Mutating a minibinder against a bacterial DUF3168 domain-containing protein

The target, a DUF3168 domain-containing protein: MPTTIIARLSAWLQQEAGGLGLREVRMDGREPAAHPAVVLRLVGSTGNAPLVEQELELRVLAAGARPAELLARLSELTAGIRARISYFCLQQPELRSIRWLETQYPRPAELAGGPVLAASVSRLAMTAIAASAGEVSA

The starting minibinder: SEEIDKIKAILKEIVKASGKKGEKARELFYEIYAYLDKAEDNGGNKELIKKAQEVLQKLLKELQ

Co-folded model of the target and the binder:
Amino acid sequence: MPTTIIARLSAWLQQEAGGLGLREVRMDGREPAAHPAVVLRLVGSTGNAPLVEQELELRVLAAGARPAELLARLSELTAGIRARISYFCLQQPELRSIRWLETQYPRPAELAGGPVLAASVSRLAMTAIAASAGEVSA
Amino acid sequence: SEEIDKIKAILKEIVKASGKKGEKARELFYEIYAYLDKAEDNGGNKELIKKAQEVLQKLLKELQ
Repeated sequence: MPTTIIARLSAWLQQEAGGLGLREVRMDGREPAAHPAVVLRLVGSTGNAPLVEQELELRVLAAGARPAELLARLSELTAGIRARISYFCLQQPELRSIRWLETQYPRPAELAGGPVLAASVSRLAMTAIAASAGEVSA
Repeated sequence: SEEIDKIKAILKEIVKASGKKGEKARELFYEIYAYLDKAEDNGGNKELIKKAQEVLQKLLKELQ
């Protein structure tokens, strides 16, 4: 159940990528090859059925030449992604909430060949009922 | 805050009730949430909540 919600969130962000200007949306694994990009990672899962809480890491990555413009773009991307995640939550009957815990902006890195890579790193808490369409409570 | 939670409850009811019309208007939902999310991060900033309410009225007109 909980891993299915994260996979649906990734697919939702892929559907919304065009409106956000995202080149790539990934679940955990390889670093993205194209920017701007989003990487989702499951940090942990807690709680007992039927109530489960999952903690996610959401990284937004952007590359460019000018740090001030890059930071502004990253901030806008992060806010736009957050709004779409909020809407996604309303569409999922088993989700009770998605809380945005914090966002950090690590020091940008210079890539070989010149561009700067910047990121926002956000921690999110999803609270869900471990129920499906097949749950017996009918 | 209570104001933010109330707006979110209204949005949940709208999503449940509006079907295809709601999906077509989802950019307005995103705009409302952008203001609400910023308001939450800034201690319930009333100007941002007011802006979210203004967009909510626009959404309600769109869906009638």

All structures and outcomes here are computer predictions, not measurements.

Problem: What does K12→F do in the binder's first helix?

Solution: The modelled interface is about as good as before. Phenylalanine keeps lysine's contact with target L90 and also reaches target R96. The pose shifts, bringing binder V15 and K16 onto the target's L90 to Q92 stretch, but binder Y30 loses its hydrogen bond to target E16 and other second-helix contacts loosen. Gains and losses seem to cancel, so the starting design remains the incumbent, our best so far.

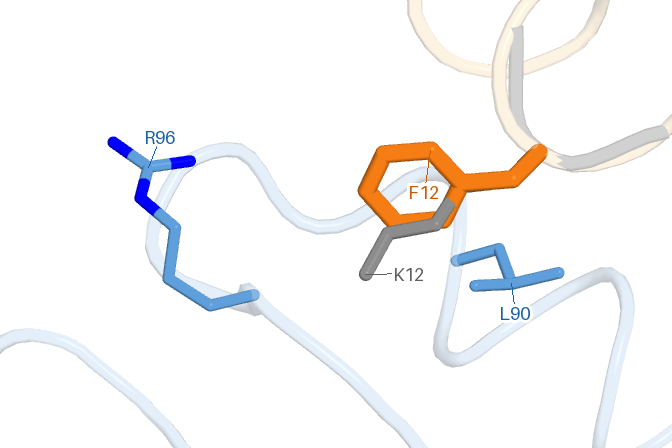
K12→F near target L90 and R96, with the old binder laid onto the new pose, the old side chain gray, the new one orange and target residues blue. These views use one predicted model apiece and draw its polar contacts as dashes; some don't hold up in repeat predictions, and the text doesn't count them.

Problem: How does D37→Y, in the second helix, fare?

Solution: Predicted binding hardly changes, and the incumbent stays. Aspartate formed a salt bridge with target R82. Tyrosine lies against that arginine and hydrogen-bonds to target S86, but binder D41 also loses its bridge to R82, making this look like an even trade.

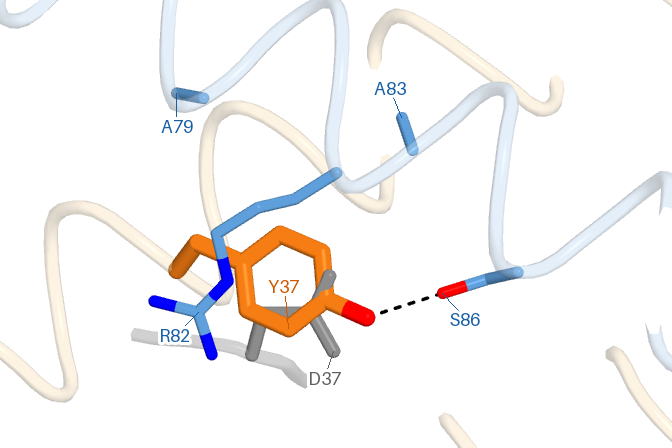
D37→Y with target A79, R82, A83 and S86.

Problem: What happens with F29→M in the second helix?

Solution: The design is predicted to bind worse, and we keep F29. Its ring rested against target Y87, while the methionine variant has no reliable pose. A flexible chain may be a poor substitute for aromatic packing in this design.

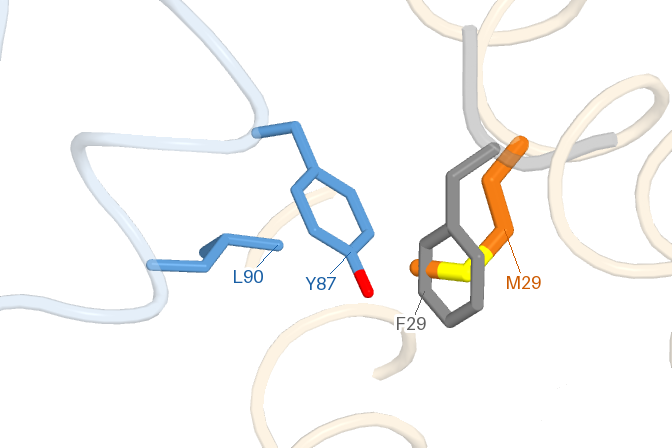
F29→M with target Y87 and L90.

Problem: What is the effect of V15→P in the first helix?

Solution: The modelled interface deteriorates, so valine stays. It made a hydrophobic contact with target L90, and with proline the binder cannot be placed confidently. Proline lacks the backbone NH used in helical hydrogen bonding, so it probably disturbs the helix.

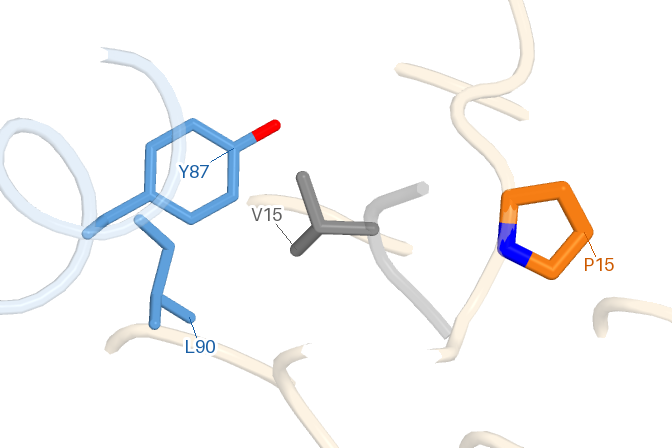
V15→P laid onto the earlier design's pose, with target Y87 and L90.

Problem: How does the second helix respond to Y30→H?

Solution: This variant is predicted to bind far worse and is dropped. Tyrosine hydrogen-bonds to target E16 while nestling among target A83, R84 and Y87. Histidine yields no dependable pose, perhaps because its smaller, more polar ring cannot both fill that space and reach the glutamate.

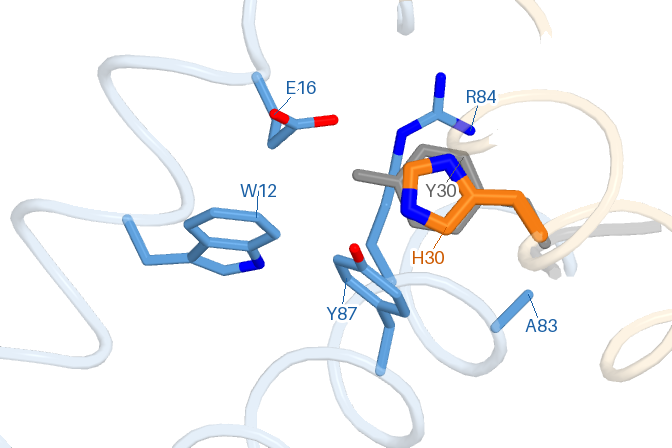
Y30→H with target W12, E16, A83, R84 and Y87.

Problem: What does D37→E change?

Solution: The modelled interface holds level, leaving the incumbent in place. Glutamate has the same charge as aspartate but only grazes target R82, and binder D41 loses its bridge too. These salt bridges apparently contribute little here.

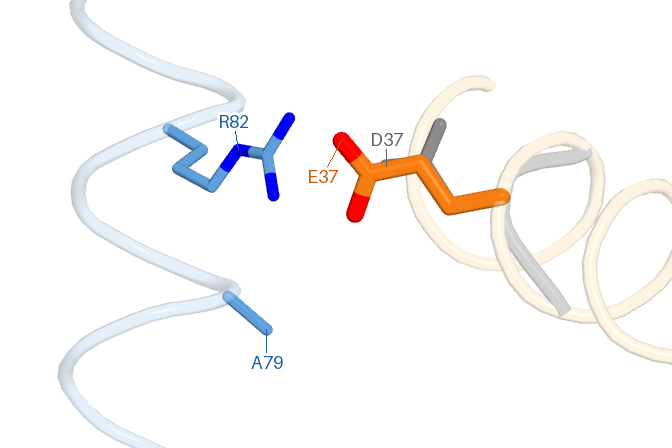
D37→E with target A79 and R82, the old binder laid onto the new pose.

Problem: Where does K12→I take the design?

Solution: It is predicted to bind about as well, and K12 stays. Isoleucine touches target L90 as lysine did, but the pose moves, separating binder Y33 from L90 and binder D41 from target R82. Lysine's hydrocarbon stem may already supply all the nonpolar surface needed.

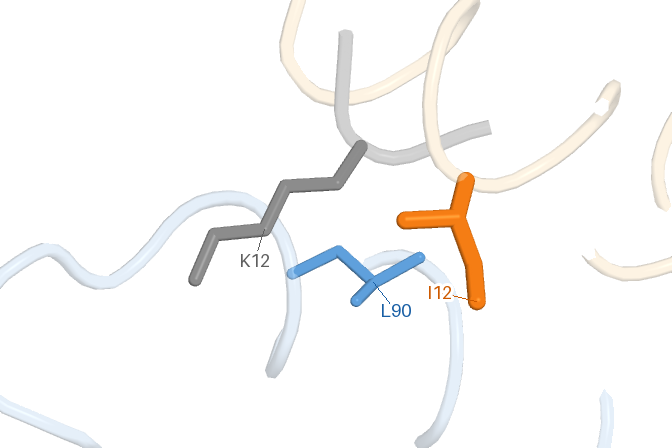
K12→I with target L90.

Problem: What comes of Y33→M in the second helix?

Solution: There is no real change in predicted binding, so the mutation is not kept. Methionine retains tyrosine's contacts with target A83 and S86, though not L90. Binder V15 picks up target Q91, while binder E27 loses a salt bridge to target R84. Position 33 does not seem to need a ring.

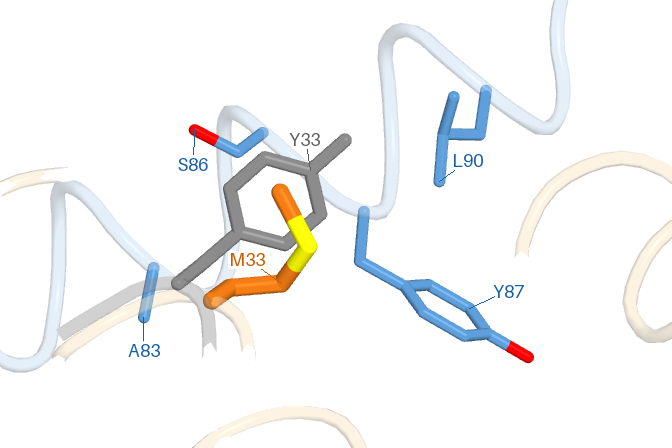
Y33→M with target A83, S86, Y87 and L90.

Problem: How does D41→E, further along that helix, compare?

Solution: The modelled interface is essentially unchanged, and so is the incumbent. Either acid forms a salt bridge with target R82, presumably because the long arginine can adjust to both lengths.

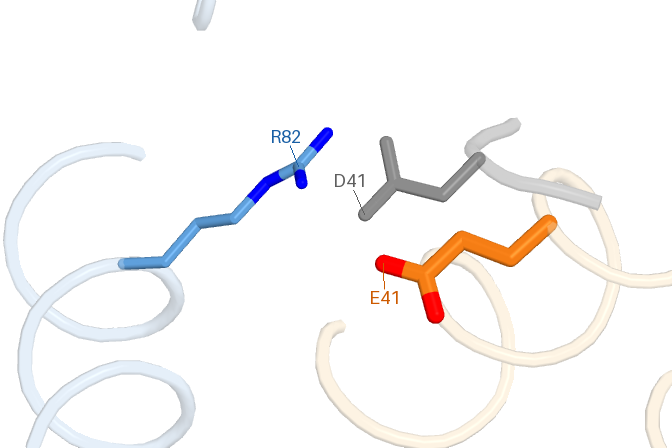
D41→E with target R82.

Problem: What follows from Y30→E?

Solution: The modelled interface deteriorates sharply, and Y30 stays. No trustworthy pose emerges. Glutamate removes the ring that lay against target A83, R84 and Y87, and would put negative charge near target E16. Together with the histidine round, this suggests that tyrosine's bulk and hydroxyl suit the site closely.

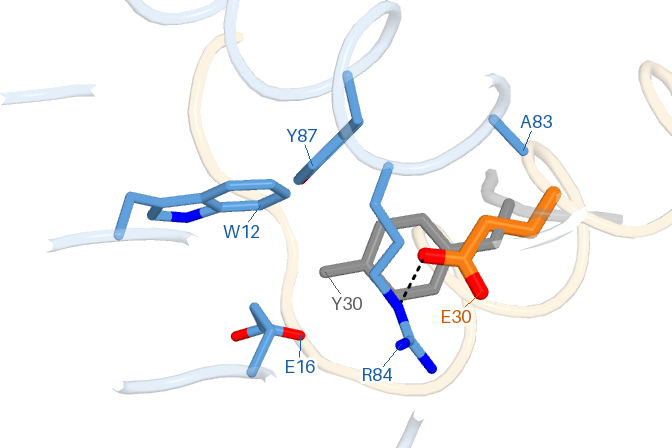
Y30→E with target W12, E16, A83, R84 and Y87.

Problem: What does K21→L do in the loop between the first two helices?

Solution: The design is predicted to bind far better and becomes the incumbent. Lysine had no consistent contact with the target. Leucine settles against target Y87, and its backbone hydrogen-bonds to that residue. The backbone of binder G19 now bonds to target Q91, and binder F29 reaches target L90, although the Y33 contact with L90 and the D41 bridge to target R82 go. A hydrophobic side chain on the tyrosine ring plausibly anchors the loop where its backbone can join in.

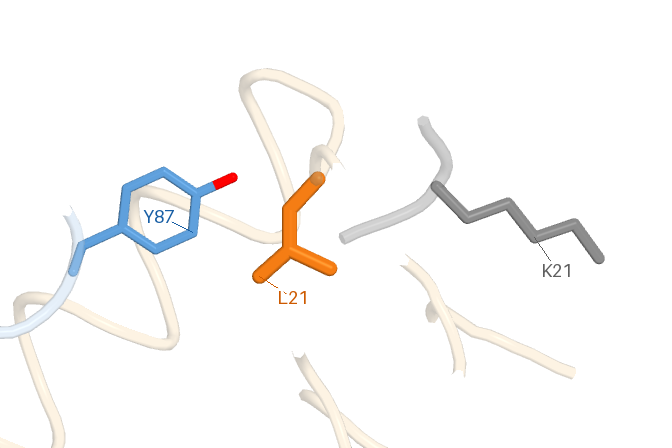
K21→L with target Y87, the old binder laid onto the new pose.

Problem: With L21 in place, how does A34→L in the second helix fare?

Solution: The modelled interface improves, and L34 is carried forward. Alanine made no lasting contact, whereas leucine extends to target A79. The added nonpolar packing appears to outweigh the loss of binder E27's salt bridge to target R84.

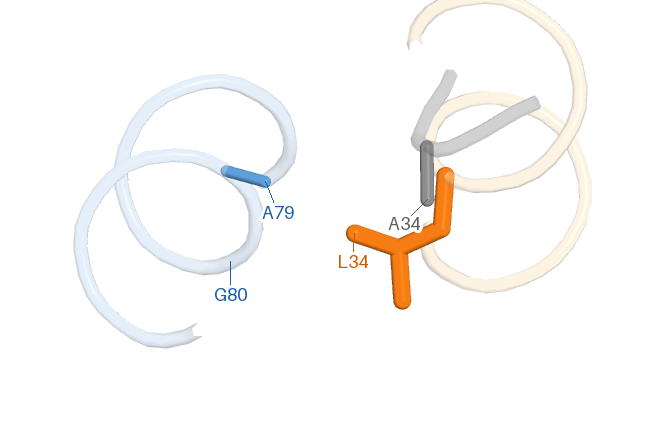
A34→L with target A79 and G80.

Problem: What happens when D37→H is made on this incumbent?

Solution: It is predicted to bind better, so H37 is kept. Histidine gives up aspartate's salt bridge and rests against target R82. Binder E40 and D41 now both pair with that arginine, and binder L34 gains target A83. The benefit may lie in this rearrangement rather than in the ring alone, since tyrosine also lay against R82 without helping, albeit in the starting design.

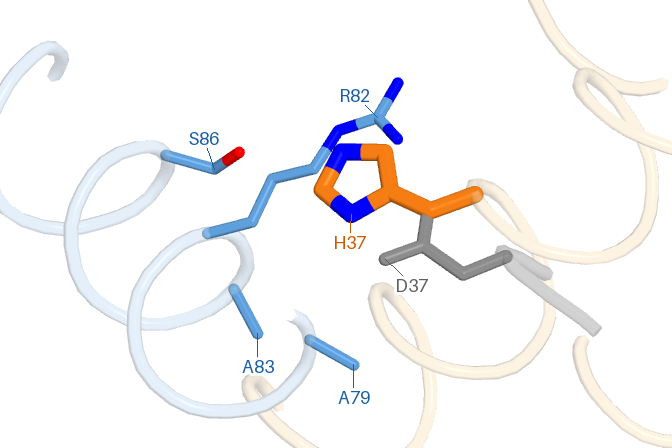
D37→H with target A79, R82, A83 and S86.

Problem: What does V15→W bring?

Solution: Predicted binding stays about level, and the incumbent stands. Tryptophan keeps valine's contacts with target Y87 and L90, adds target Q91 and hydrogen-bonds to the L90 backbone. However, binder G19 and L21 lose their backbone hydrogen bonds, and binder R26 loses its salt bridge to target E16. The large ring seems to gain its contacts at its neighbors' expense.

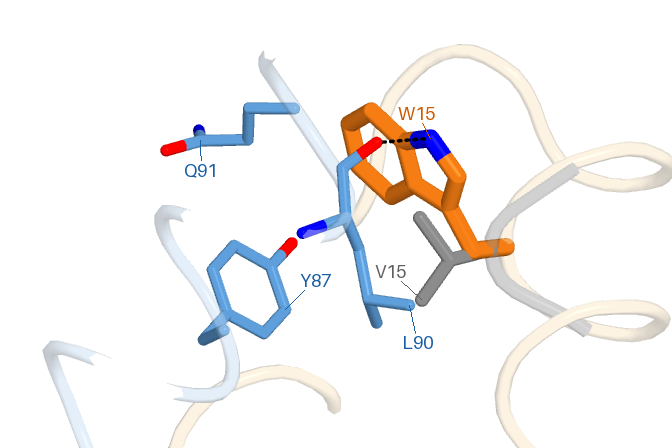
V15→W with target Y87, L90 and Q91.

Problem: How does F29→M behave in the current incumbent?

Solution: This time the modelled interface is comparable, and F29 stays. Phenylalanine now spans target S86, Y87 and L90. Methionine holds only Y87, and binder G19 loses its bond to target Q91. The mutations adopted since the earlier attempt may steady the complex enough to absorb these losses, though we cannot say which matters most.

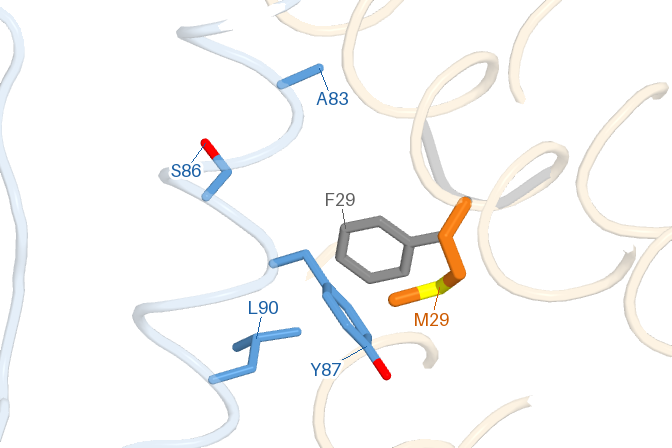
F29→M with target A83, S86, Y87 and L90.

Problem: What is the result of L11→P in the first helix?

Solution: The variant is predicted to bind worse and is set aside. Leucine only brushed target L90, and proline makes no stable contact. Binder L34 slips off target A83, while binder K38 gains a salt bridge to target E76. These small changes hardly explain the outcome, so a disturbed helix or binder core is the likelier cause.

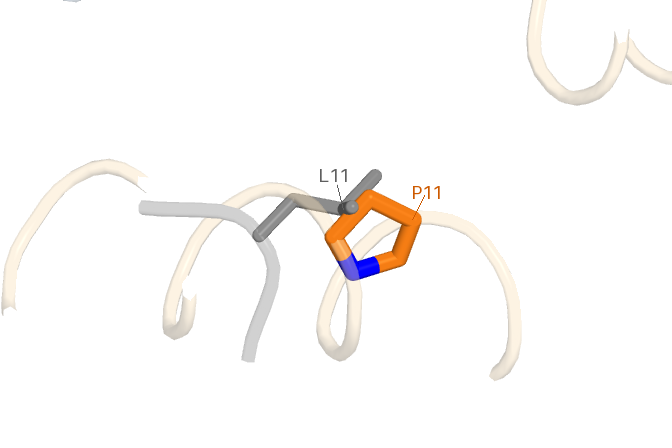
L11→P, with no target residue close enough to be drawn.

The best design carries K21→L, A34→L and D37→H. It has a confidently modelled interface and is predicted to bind far better than the start.

Its sequence: SEEIDKIKAILKEIVKASGKLGEKARELFYEIYLYLHKAEDNGGNKELIKKAQEVLQKLLKELQ

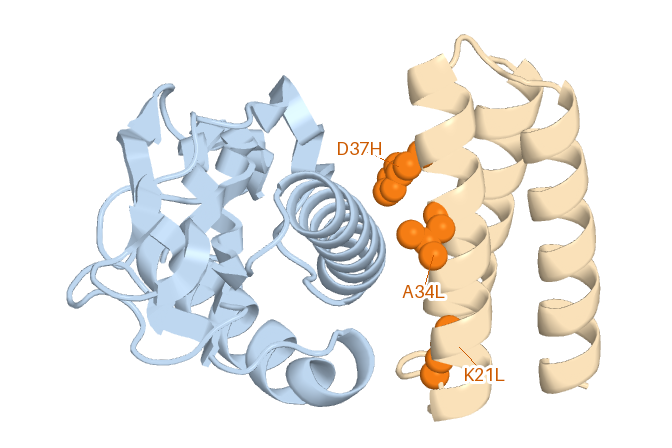
The whole final complex, with the target pale blue, the binder pale orange and side chains that differ from the start as orange spheres.

So what does this target want? The predictions favor nonpolar cover along its helical surface from A79 to Q91. At the center, binder position 30 is best left as tyrosine, packed among target A83, R84 and Y87 and hydrogen-bonded to target E16, which binder R26 also pairs with. Target Y87 and L90 suit a hydrophobic cluster of binder V15, L21 and F29, with the loop backbone bonding to target Y87 and Q91. Leucine at binder position 34 covers target A79 and A83, and histidine at 37 lies against target R82, with acids at 40 and 41 supplying the opposite charge.

Binder positions 12 and 33 accept the other hydrophobic side chains tried, without predicted gain. The predictions argue against proline in the first helix and against histidine or glutamate at position 30, and they offer no reward for extra bulk at position 15 that costs the loop its hydrogen bonds.